# Editing a nanobody against a Paraburkholderia DUF6984 protein

A loop tryptophan was the most distinctive residue of the site on the target, a DUF6984 domain-containing protein from Paraburkholderia. The binder, a nanobody of 116 residues, gathered several side chains around it. All structures were computed, and whether an edit strengthened, weakened or maintained binding was likewise decided by computation rather than measurement.

Target sequence: MDRELTDCEKSFIREVAARLDPEDGARLTHDLANAHAEPMLDDGSLILFHIDGYQRPQERGQHTYPYEGTLKDADGAVVDVLLLADPADRLFQLEFLRWGDGPLKKPDWTTLKIVHISDRGKF

Starting binder: QLQLVESGGGLVQAGGSMRLSCAASGTIIKYKFGWHRQAPGKQRELVAKIFDDVTLYDDSVKGRFTISRDNTKNTVYLQMNSLKVEDTAVYYCAARNRLGWRPRYWGQGTQVTVSS

This is the structural model for those sequences.
């Protein structure tokens, strides 16, 4: 079932939007304002966004925004926070990559740092 | 499937230096890499990570350890300077595809022992 985004999720996405070129940032800000979240995995490490009134293209070609987060999980393990766009550059997914053993526990958003990632291509 | 082999470990006196290597069986460009360590009776912990030219270090090793990569040799390095007895551990290289649902690949580990 879809849920509202948390304040931490919204804040992260806004910080990414503020760092993008103005047109791209405005689009992400608009998508965020109309988004609902669907957790896709039990540990909360993958979240699919649904944007009101938007039908995603069916072709593959998702890519990351050029900024990602790093934070600590509840046990101190490092976690990368990835924001993904669909092929039409619309807000798509949020992923947590935990470097510790086992599933994601509880991200400590107070430890969040945002880094610029040099992007040589989309996957 | 990416295979990783660590080398360069051994015995070193406190204050000394050592360089670990992590040789990959294929191109490393799309992967994030991390050096982890595991002391006896402790959980494995990340001490350094690298993707592209972005690095992150655990506070206990900042200023002493340097992670780097050579894409032409498909190798990731950990330069360890000013070694302390508490750095004694098995050091593991790990690789992850940027997307987190894919499995993490581990090397077999290399022992680093720092004597006083």
């Amino acid at each position: 079932m879809d849920r509202e985004l948390t304040d931490c999720e919204k804040s992260f996405i806004r910080e990414v939007a503020a760092r993008l070129d103005p047109e791209d940032g405005a689009r992400l800000t608009h998508d965020l304002a109309n988004a609902h979240a669907e957790p896709m995995l039990d540990d909360g490490s993958l979240i699919l966004f649904h944007i009101d009134g938007y039908q995603r293209p069916q072709e593959r070609g998702q890519h990351t925004y050029p900024y990602e987060g790093t934070l600590k999980d509840a046990d101190g393990a490092v976690v990368d926070v990835l924001l993904l766009a669909d092929p039409a550059d619309r807000l798509f997914q949020l992923e947590f990559l935990r470097w510790g053993d086992g599933p994601l526990k509880k991200p400590d958003w107070t430890t969040l740092k945002i880094v610029h990632i040099s992007d040589r291509g989309k996957f | 499937q990416l295979q990783l082999v660590e080398s360069g470990g051994g015995l070193v006196q406190a204050g000394g230096s050592m360089r670990l290597s992590c040789a990959a069986s294929g191109t490393i460009i799309k992967y994030k890499f991390g050096w982890h360590r595991q002391a006896p009776g402790k959980q494995r912990e990340l001490v350094a990570k690298i993707f592209d030219d972005v690095t992150l270090y655990d506070d206990s090793v900042k200023g002493r350890f340097t992670i780097s990569r050579d894409n032409t040799k498909n190798t990731v390095y950990l330069q360890m300077n000013s070694l302390k007895v508490e750095d004694t551990a098995v050091y593991y290289c790990a690789a992850r595809n940027r997307l987190g649902w894919r499995p993490r690949y581990w090397g077999q580990g290399t022992q680093v022992t720092v004597s006083s």

Numbering ran sequentially along each chain, without an antibody scheme. The tryptophan, target Trp99, met the binder's framework and all three binding loops, CDR1 to CDR3. Target Glu68, Asp80 and Asp101 formed salt bridges with the binder, while target Val78 and Ile117 offered nonpolar surface. The starting binder served as the first working design.

## p.Gly34Ile

According to the prediction, the p.Gly34Ile mutant bound the target worse than the working design. Binder Gly34, in CDR1, had only grazed target Trp99, and with isoleucine no reliable complex emerged. Glycine has no side chain, so the position may have lacked room for a bulky one. Glycine stayed.

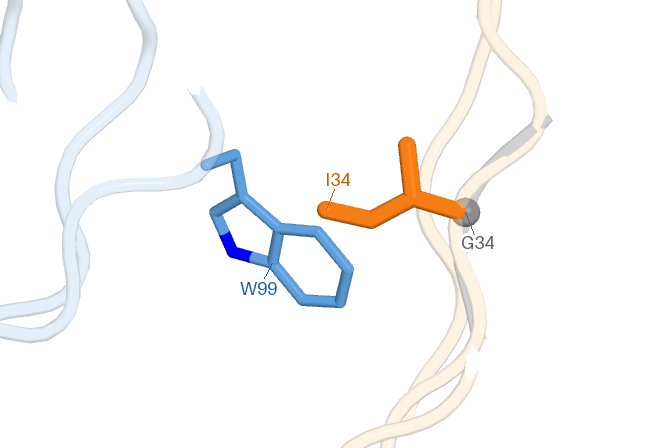
The p.Gly34Ile mutant laid onto the earlier pose near target Trp99, with the old residue gray, the new side chain orange and the target blue. Each close-up shows one of several predicted models, with close polar atoms joined by dashes; the text follows the consensus of the predictions, so the two can differ.

## p.Arg96Asp

Predicted binding by the p.Arg96Asp mutant trailed that of the working design. Binder Arg96, in CDR3, had lain against target Trp99 and hydrogen-bonded to the backbone of target Arg98. The mutant could not be placed with confidence and was dropped. Aspartate probably lacked both the reach and the hydrogen-bond donors, and it brought negative charge to an acidic site.

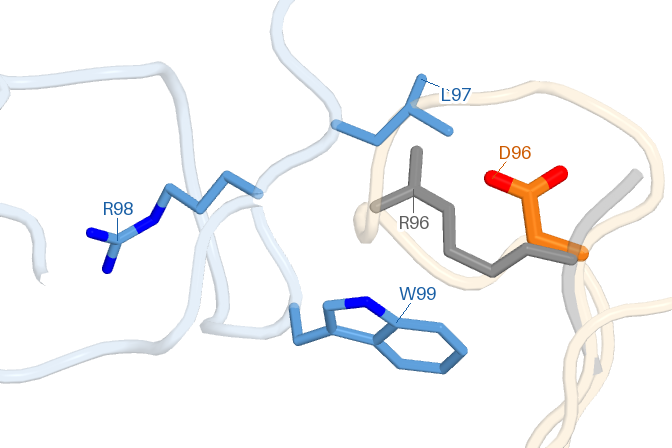
The p.Arg96Asp mutant overlaid on the earlier pose, with target Leu97, Arg98 and Trp99.

## p.Lys32Thr

For the modelled complex, p.Lys32Thr was an affinity-reducing edit. Binder Lys32, in CDR1, had formed salt bridges with target Glu68 and Asp80 while resting against target Trp99. Threonine left the binding geometry uncertain, plausibly because a short, neutral side chain could not pair with either carboxylate. The edit was discarded.

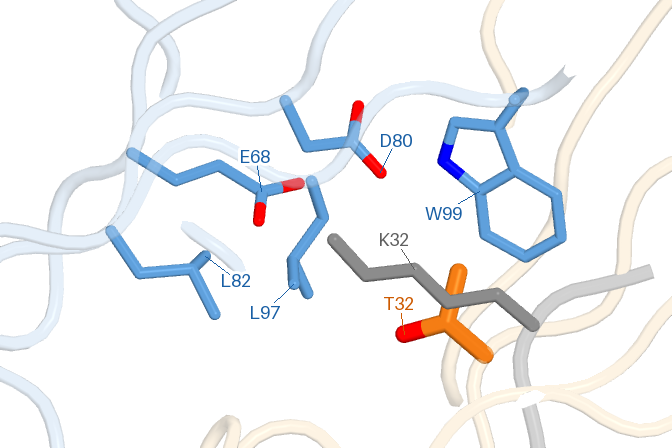
The p.Lys32Thr edit among target Glu68, Asp80 and Trp99.

## p.Leu56Trp

With p.Leu56Trp on the binder, computed binding went up relative to the working design. Leucine at this framework position had touched target Thr70, whereas tryptophan reached both Thr70 and Val78, suggesting that its broad ring covered the strand surface better.

Elsewhere, binder Lys49 gained a hydrogen bond to target Thr70, and binder Arg98 and Leu99 met target Phe123 and Leu84, respectively. Binder Lys49 lost contact with target Val78, as did binder Val54 with target Val115. The edit was carried forward.

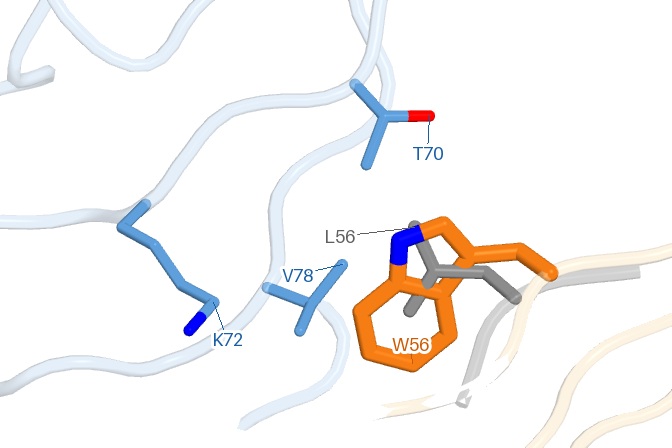
The p.Leu56Trp edit beside target Thr70, Lys72 and Val78.

## p.Phe33Pro

The p.Phe33Pro mutant was predicted to bind far worse than the working design. Binder Phe33, in CDR1, had made only marginal contact with target Trp99, too little to explain why the mutant had no dependable placement. Proline restricts the backbone and removes an amide hydrogen, so it may have disturbed the nanobody's own fold. Phenylalanine was retained.

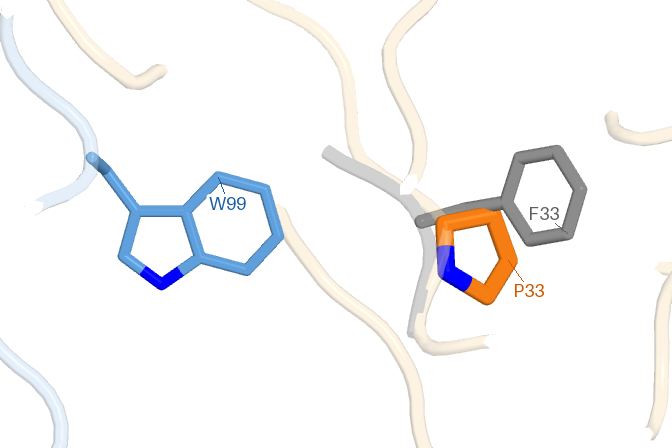
The p.Phe33Pro mutant superimposed on the earlier pose near target Trp99.

## p.Arg98Ser

Modelled binding by the p.Arg98Ser mutant fell short of the working design's. Binder Arg98, in CDR3, had formed a salt bridge with target Glu68, hydrogen-bonded to target Thr64 and leaned on target Thr64, Leu82 and Phe123. Serine merely brushed Leu82, apparently too short to span this patch. Binder Trp56 and Leu99 also parted from target Thr70 and Leu84, respectively. Arginine stayed.

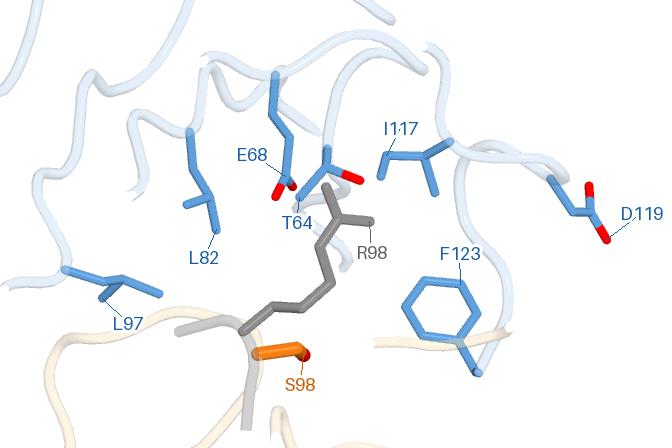
The p.Arg98Ser edit with target Thr64, Glu68, Leu82 and Phe123.

## p.Gly100Thr

In the computed complex, p.Gly100Thr lowered affinity. Binder Gly100, in CDR3, had made a backbone hydrogen bond with target Glu95. Threonine exchanged it for packing against target Glu95 and Leu97, while binder Arg96 lost contact with that leucine and binder Trp56 with target Thr70. Accommodating a side chain may have shifted the loop, and the edit was set aside.

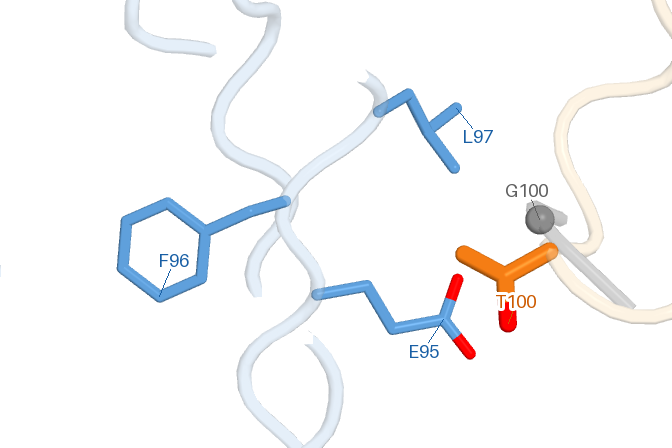
The p.Gly100Thr edit next to target Glu95, Phe96 and Leu97.

## p.Lys49Asn

With p.Lys49Asn on the binder, predicted binding was sharply down against the working design. Binder Lys49, in CDR2, had linked three target residues through a salt bridge to Asp80, a hydrogen bond to Thr70 and contact with Trp99. The mutant yielded no trustworthy complex, probably because the shorter, uncharged asparagine could not sustain that network. Lysine was kept.

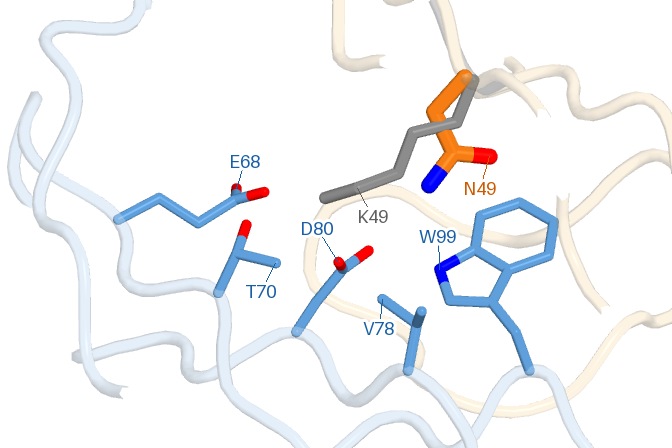
The p.Lys49Asn mutant laid onto the earlier pose, with target Thr70, Asp80 and Trp99.

## p.Val54Phe

According to the prediction, the p.Val54Phe mutant bound much more weakly than the working design. Binder Val54, in CDR2, had sat against target Ile117. Phenylalanine preserved the hydrophobic character, yet the binder's position became uncertain. The ring may have been too large for a spot that suited compact valine, which remained.

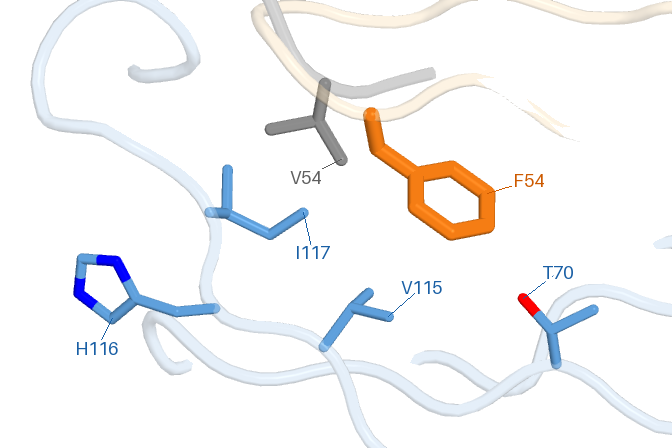
The p.Val54Phe edit near target Val115, His116 and Ile117.

## p.Gly34Met

Computed binding by the p.Gly34Met mutant lagged far behind that of the working design. The faint contact of binder Gly34 with target Trp99 gave way to an unresolved binding mode, and the edit was dropped. Flexible methionine and branched isoleucine had now both lost ground, suggesting a shortage of space regardless of side-chain shape.

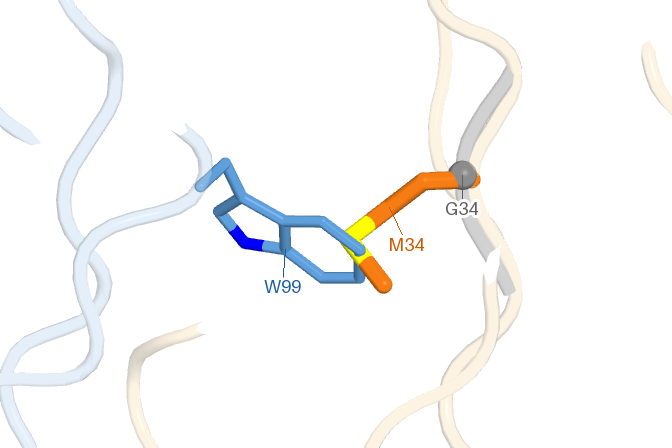
The p.Gly34Met mutant overlaid on the earlier pose beside target Trp99.

## p.Arg98Lys

For the binder on its target, p.Arg98Lys was predicted to be affinity-reducing. Lysine kept the hydrogen bond and packing with target Thr64, but its salt bridge went to target Asp119 instead of Glu68. Contacts with target Leu82 and Phe123 disappeared, as did that between binder Trp56 and target Thr70. Taken with the serine result, this suggested that arginine's reach and flat guanidinium group mattered beyond charge alone. Arginine stayed.

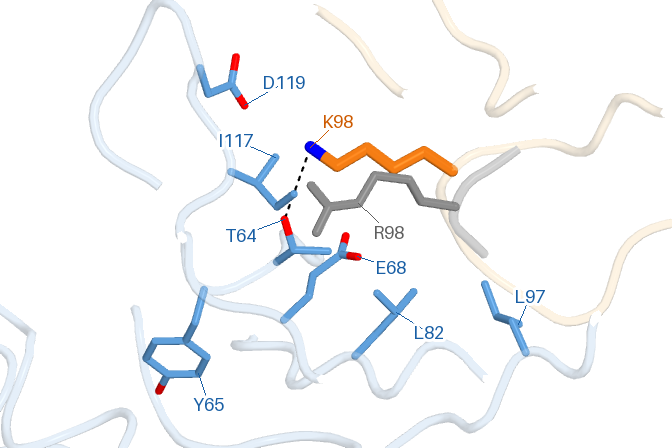
The p.Arg98Lys edit with target Thr64, Glu68, Leu82 and Asp119.

## p.Gly100Glu

With p.Gly100Glu on the binder, modelled binding went down relative to the working design. The backbone hydrogen bond to target Glu95 vanished, and the new glutamate found no lasting partner, perhaps repelled by that acid.

Binder Lys49 gained packing with target Thr70, and binder Arg96 a hydrogen bond to the backbone of target Leu97. However, binder Leu99 left target Leu84, and binder Arg104 lost its bond to the backbone of target Gly100. As with threonine, the loop seemed to prefer the small, flexible glycine, which was retained.

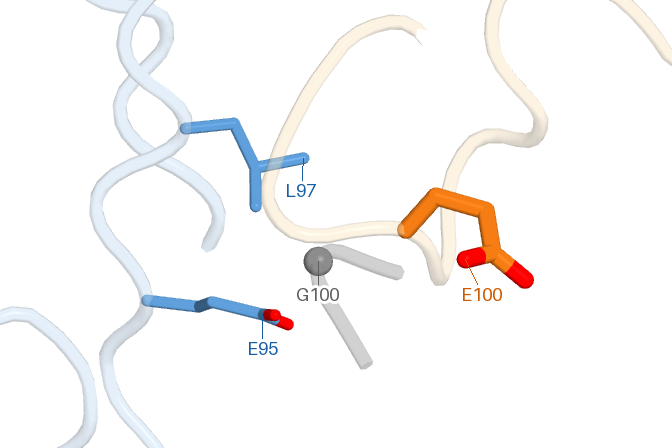
The p.Gly100Glu edit near target Glu95 and Leu97.

## p.Phe51Leu

The p.Phe51Leu mutant was predicted to bind better than the working design. Both side chains at this CDR2 position rested against target Ile117. Binder Leu99 lost contact with target Leu84, and binder Gly100 lost its backbone hydrogen bond to target Glu95, so that bond appeared dispensable. The contacts did not explain the gain, although the smaller leucine may have fitted more easily. The edit joined p.Leu56Trp in the working design.

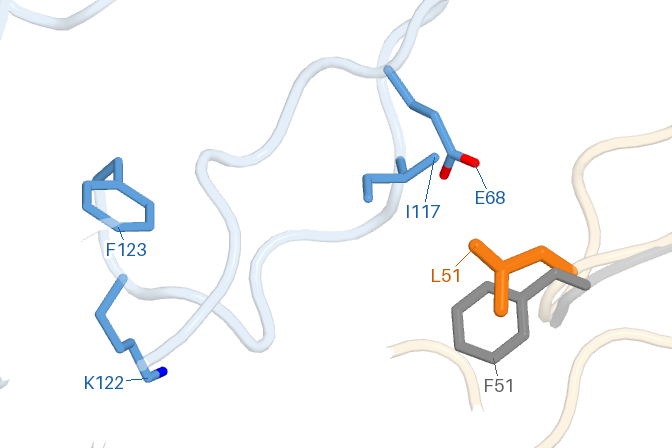
The p.Phe51Leu edit with target Glu68, Ile117 and Phe123.

## p.Lys32Leu

Expected binding by the p.Lys32Leu mutant fell far below that of the working design. Binder Lys32 had still bridged target Glu68 and Asp80 beside Trp99, and leucine gave no credible bound arrangement. Leucine can mimic lysine's hydrocarbon stem but not its charged tip, so this result, like that for threonine, pointed to a need for positive charge. The edit was discarded.

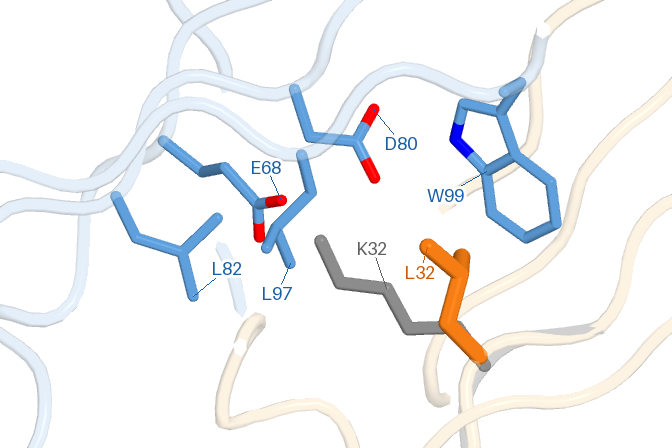
The p.Lys32Leu mutant superimposed on the earlier pose, with target Glu68, Asp80 and Trp99.

## p.Trp56Tyr

In the modelled complex, p.Trp56Tyr was an affinity-reducing edit. By this stage binder Trp56 contacted only target Val78, whereas tyrosine touched both Val78 and Thr70. The added contact did not account for the decline. Since tryptophan had also outperformed leucine, its larger ring surface may have mattered more than how many neighbours it reached. Tryptophan stayed.

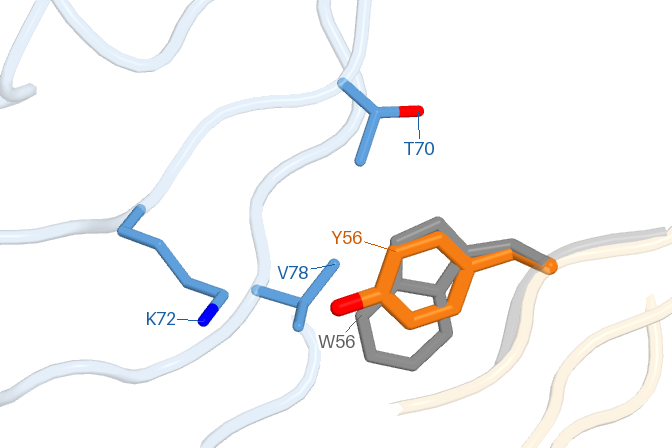
The p.Trp56Tyr edit beside target Thr70, Lys72 and Val78.

## p.Lys32Arg

With p.Lys32Arg on the binder, predicted binding rose above that of the working design. Arginine preserved the salt bridges to target Glu68 and Asp80 and the contact with target Trp99, and it added packing against target Leu82 and Leu97. Its longer side chain and planar tip probably filled the space better while supplying the same charge. The edit was carried forward.

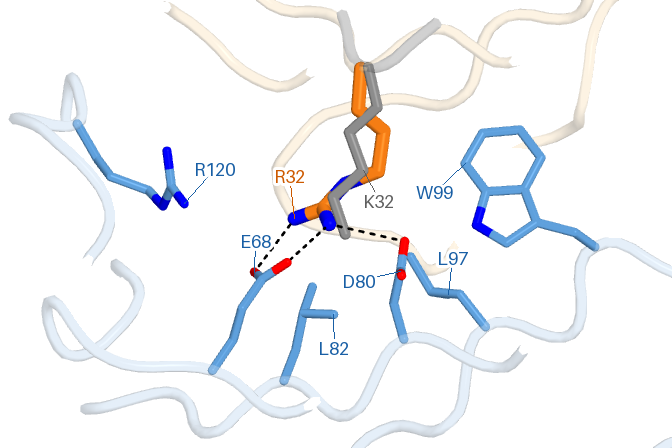
The p.Lys32Arg edit among target Glu68, Asp80, Leu82, Leu97 and Trp99.

## p.Arg32Gln

According to the prediction, the p.Arg32Gln mutant bound far worse than the working design. Binder Arg32 had engaged target Glu68, Asp80, Leu82, Leu97 and Trp99, but with glutamine the complex could not be modelled reliably. Glutamine can donate hydrogen bonds, yet it is neutral like threonine and leucine, which strengthened the inference that the acidic pair needed a cation. Arginine was kept.

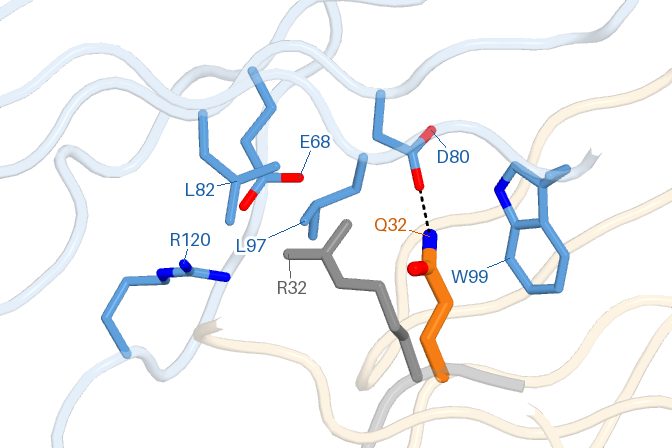
The p.Arg32Gln edit with target Glu68, Asp80, Leu82, Leu97 and Trp99.

## The resulting design

The best design carried p.Lys32Arg + p.Phe51Leu + p.Leu56Trp. It was predicted to bind far better than the starting binder, and its interface was modelled with confidence.

Final binder: QLQLVESGGGLVQAGGSMRLSCAASGTIIKYRFGWHRQAPGKQRELVAKILDDVTWYDDSVKGRFTISRDNTKNTVYLQMNSLKVEDTAVYYCAARNRLGWRPRYWGQGTQVTVSS

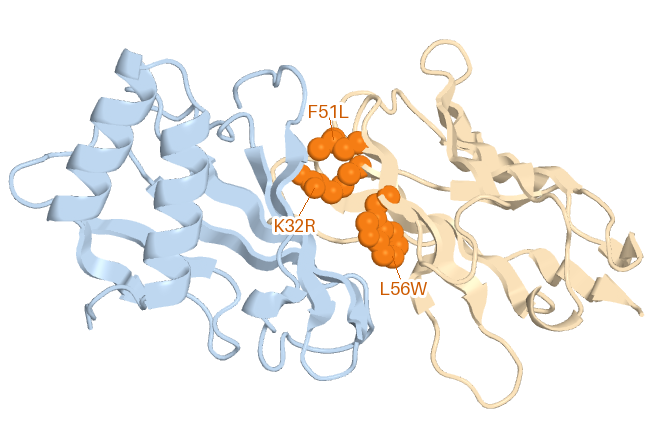
The whole final complex, with the target pale blue, the binder pale orange and the side chains changed from the start as orange spheres.

## What the target wanted from a binder

Above all, the predictions favored long, positive side chains facing the acids beside target Trp99: arginine at binder position 32 for target Glu68 and Asp80, and lysine at 49 for Asp80. Binder Arg96 lay against the same tryptophan and held the adjacent backbone. Binder His36 and Leu46 also flanked it, and binder Arg104 paired with target Asp101, although these three were never edited.

Arginine was also preferred to serine or lysine at binder position 98. Its role was less certain, because in the final model it touched target Phe123 but had lost its salt bridge and sat near the like charge of target Arg120.

On the nonpolar surfaces, the favored size depended on position. Binder 56 did best as tryptophan over target Val78, binder 51 as leucine against target Ile117, and binder 54 as valine near target Val115. The predictions argued against neutral replacements at binder positions 32 and 49, an acid at 96, proline at 33, phenylalanine at 54, and larger residues in place of the glycines at 34 and 100.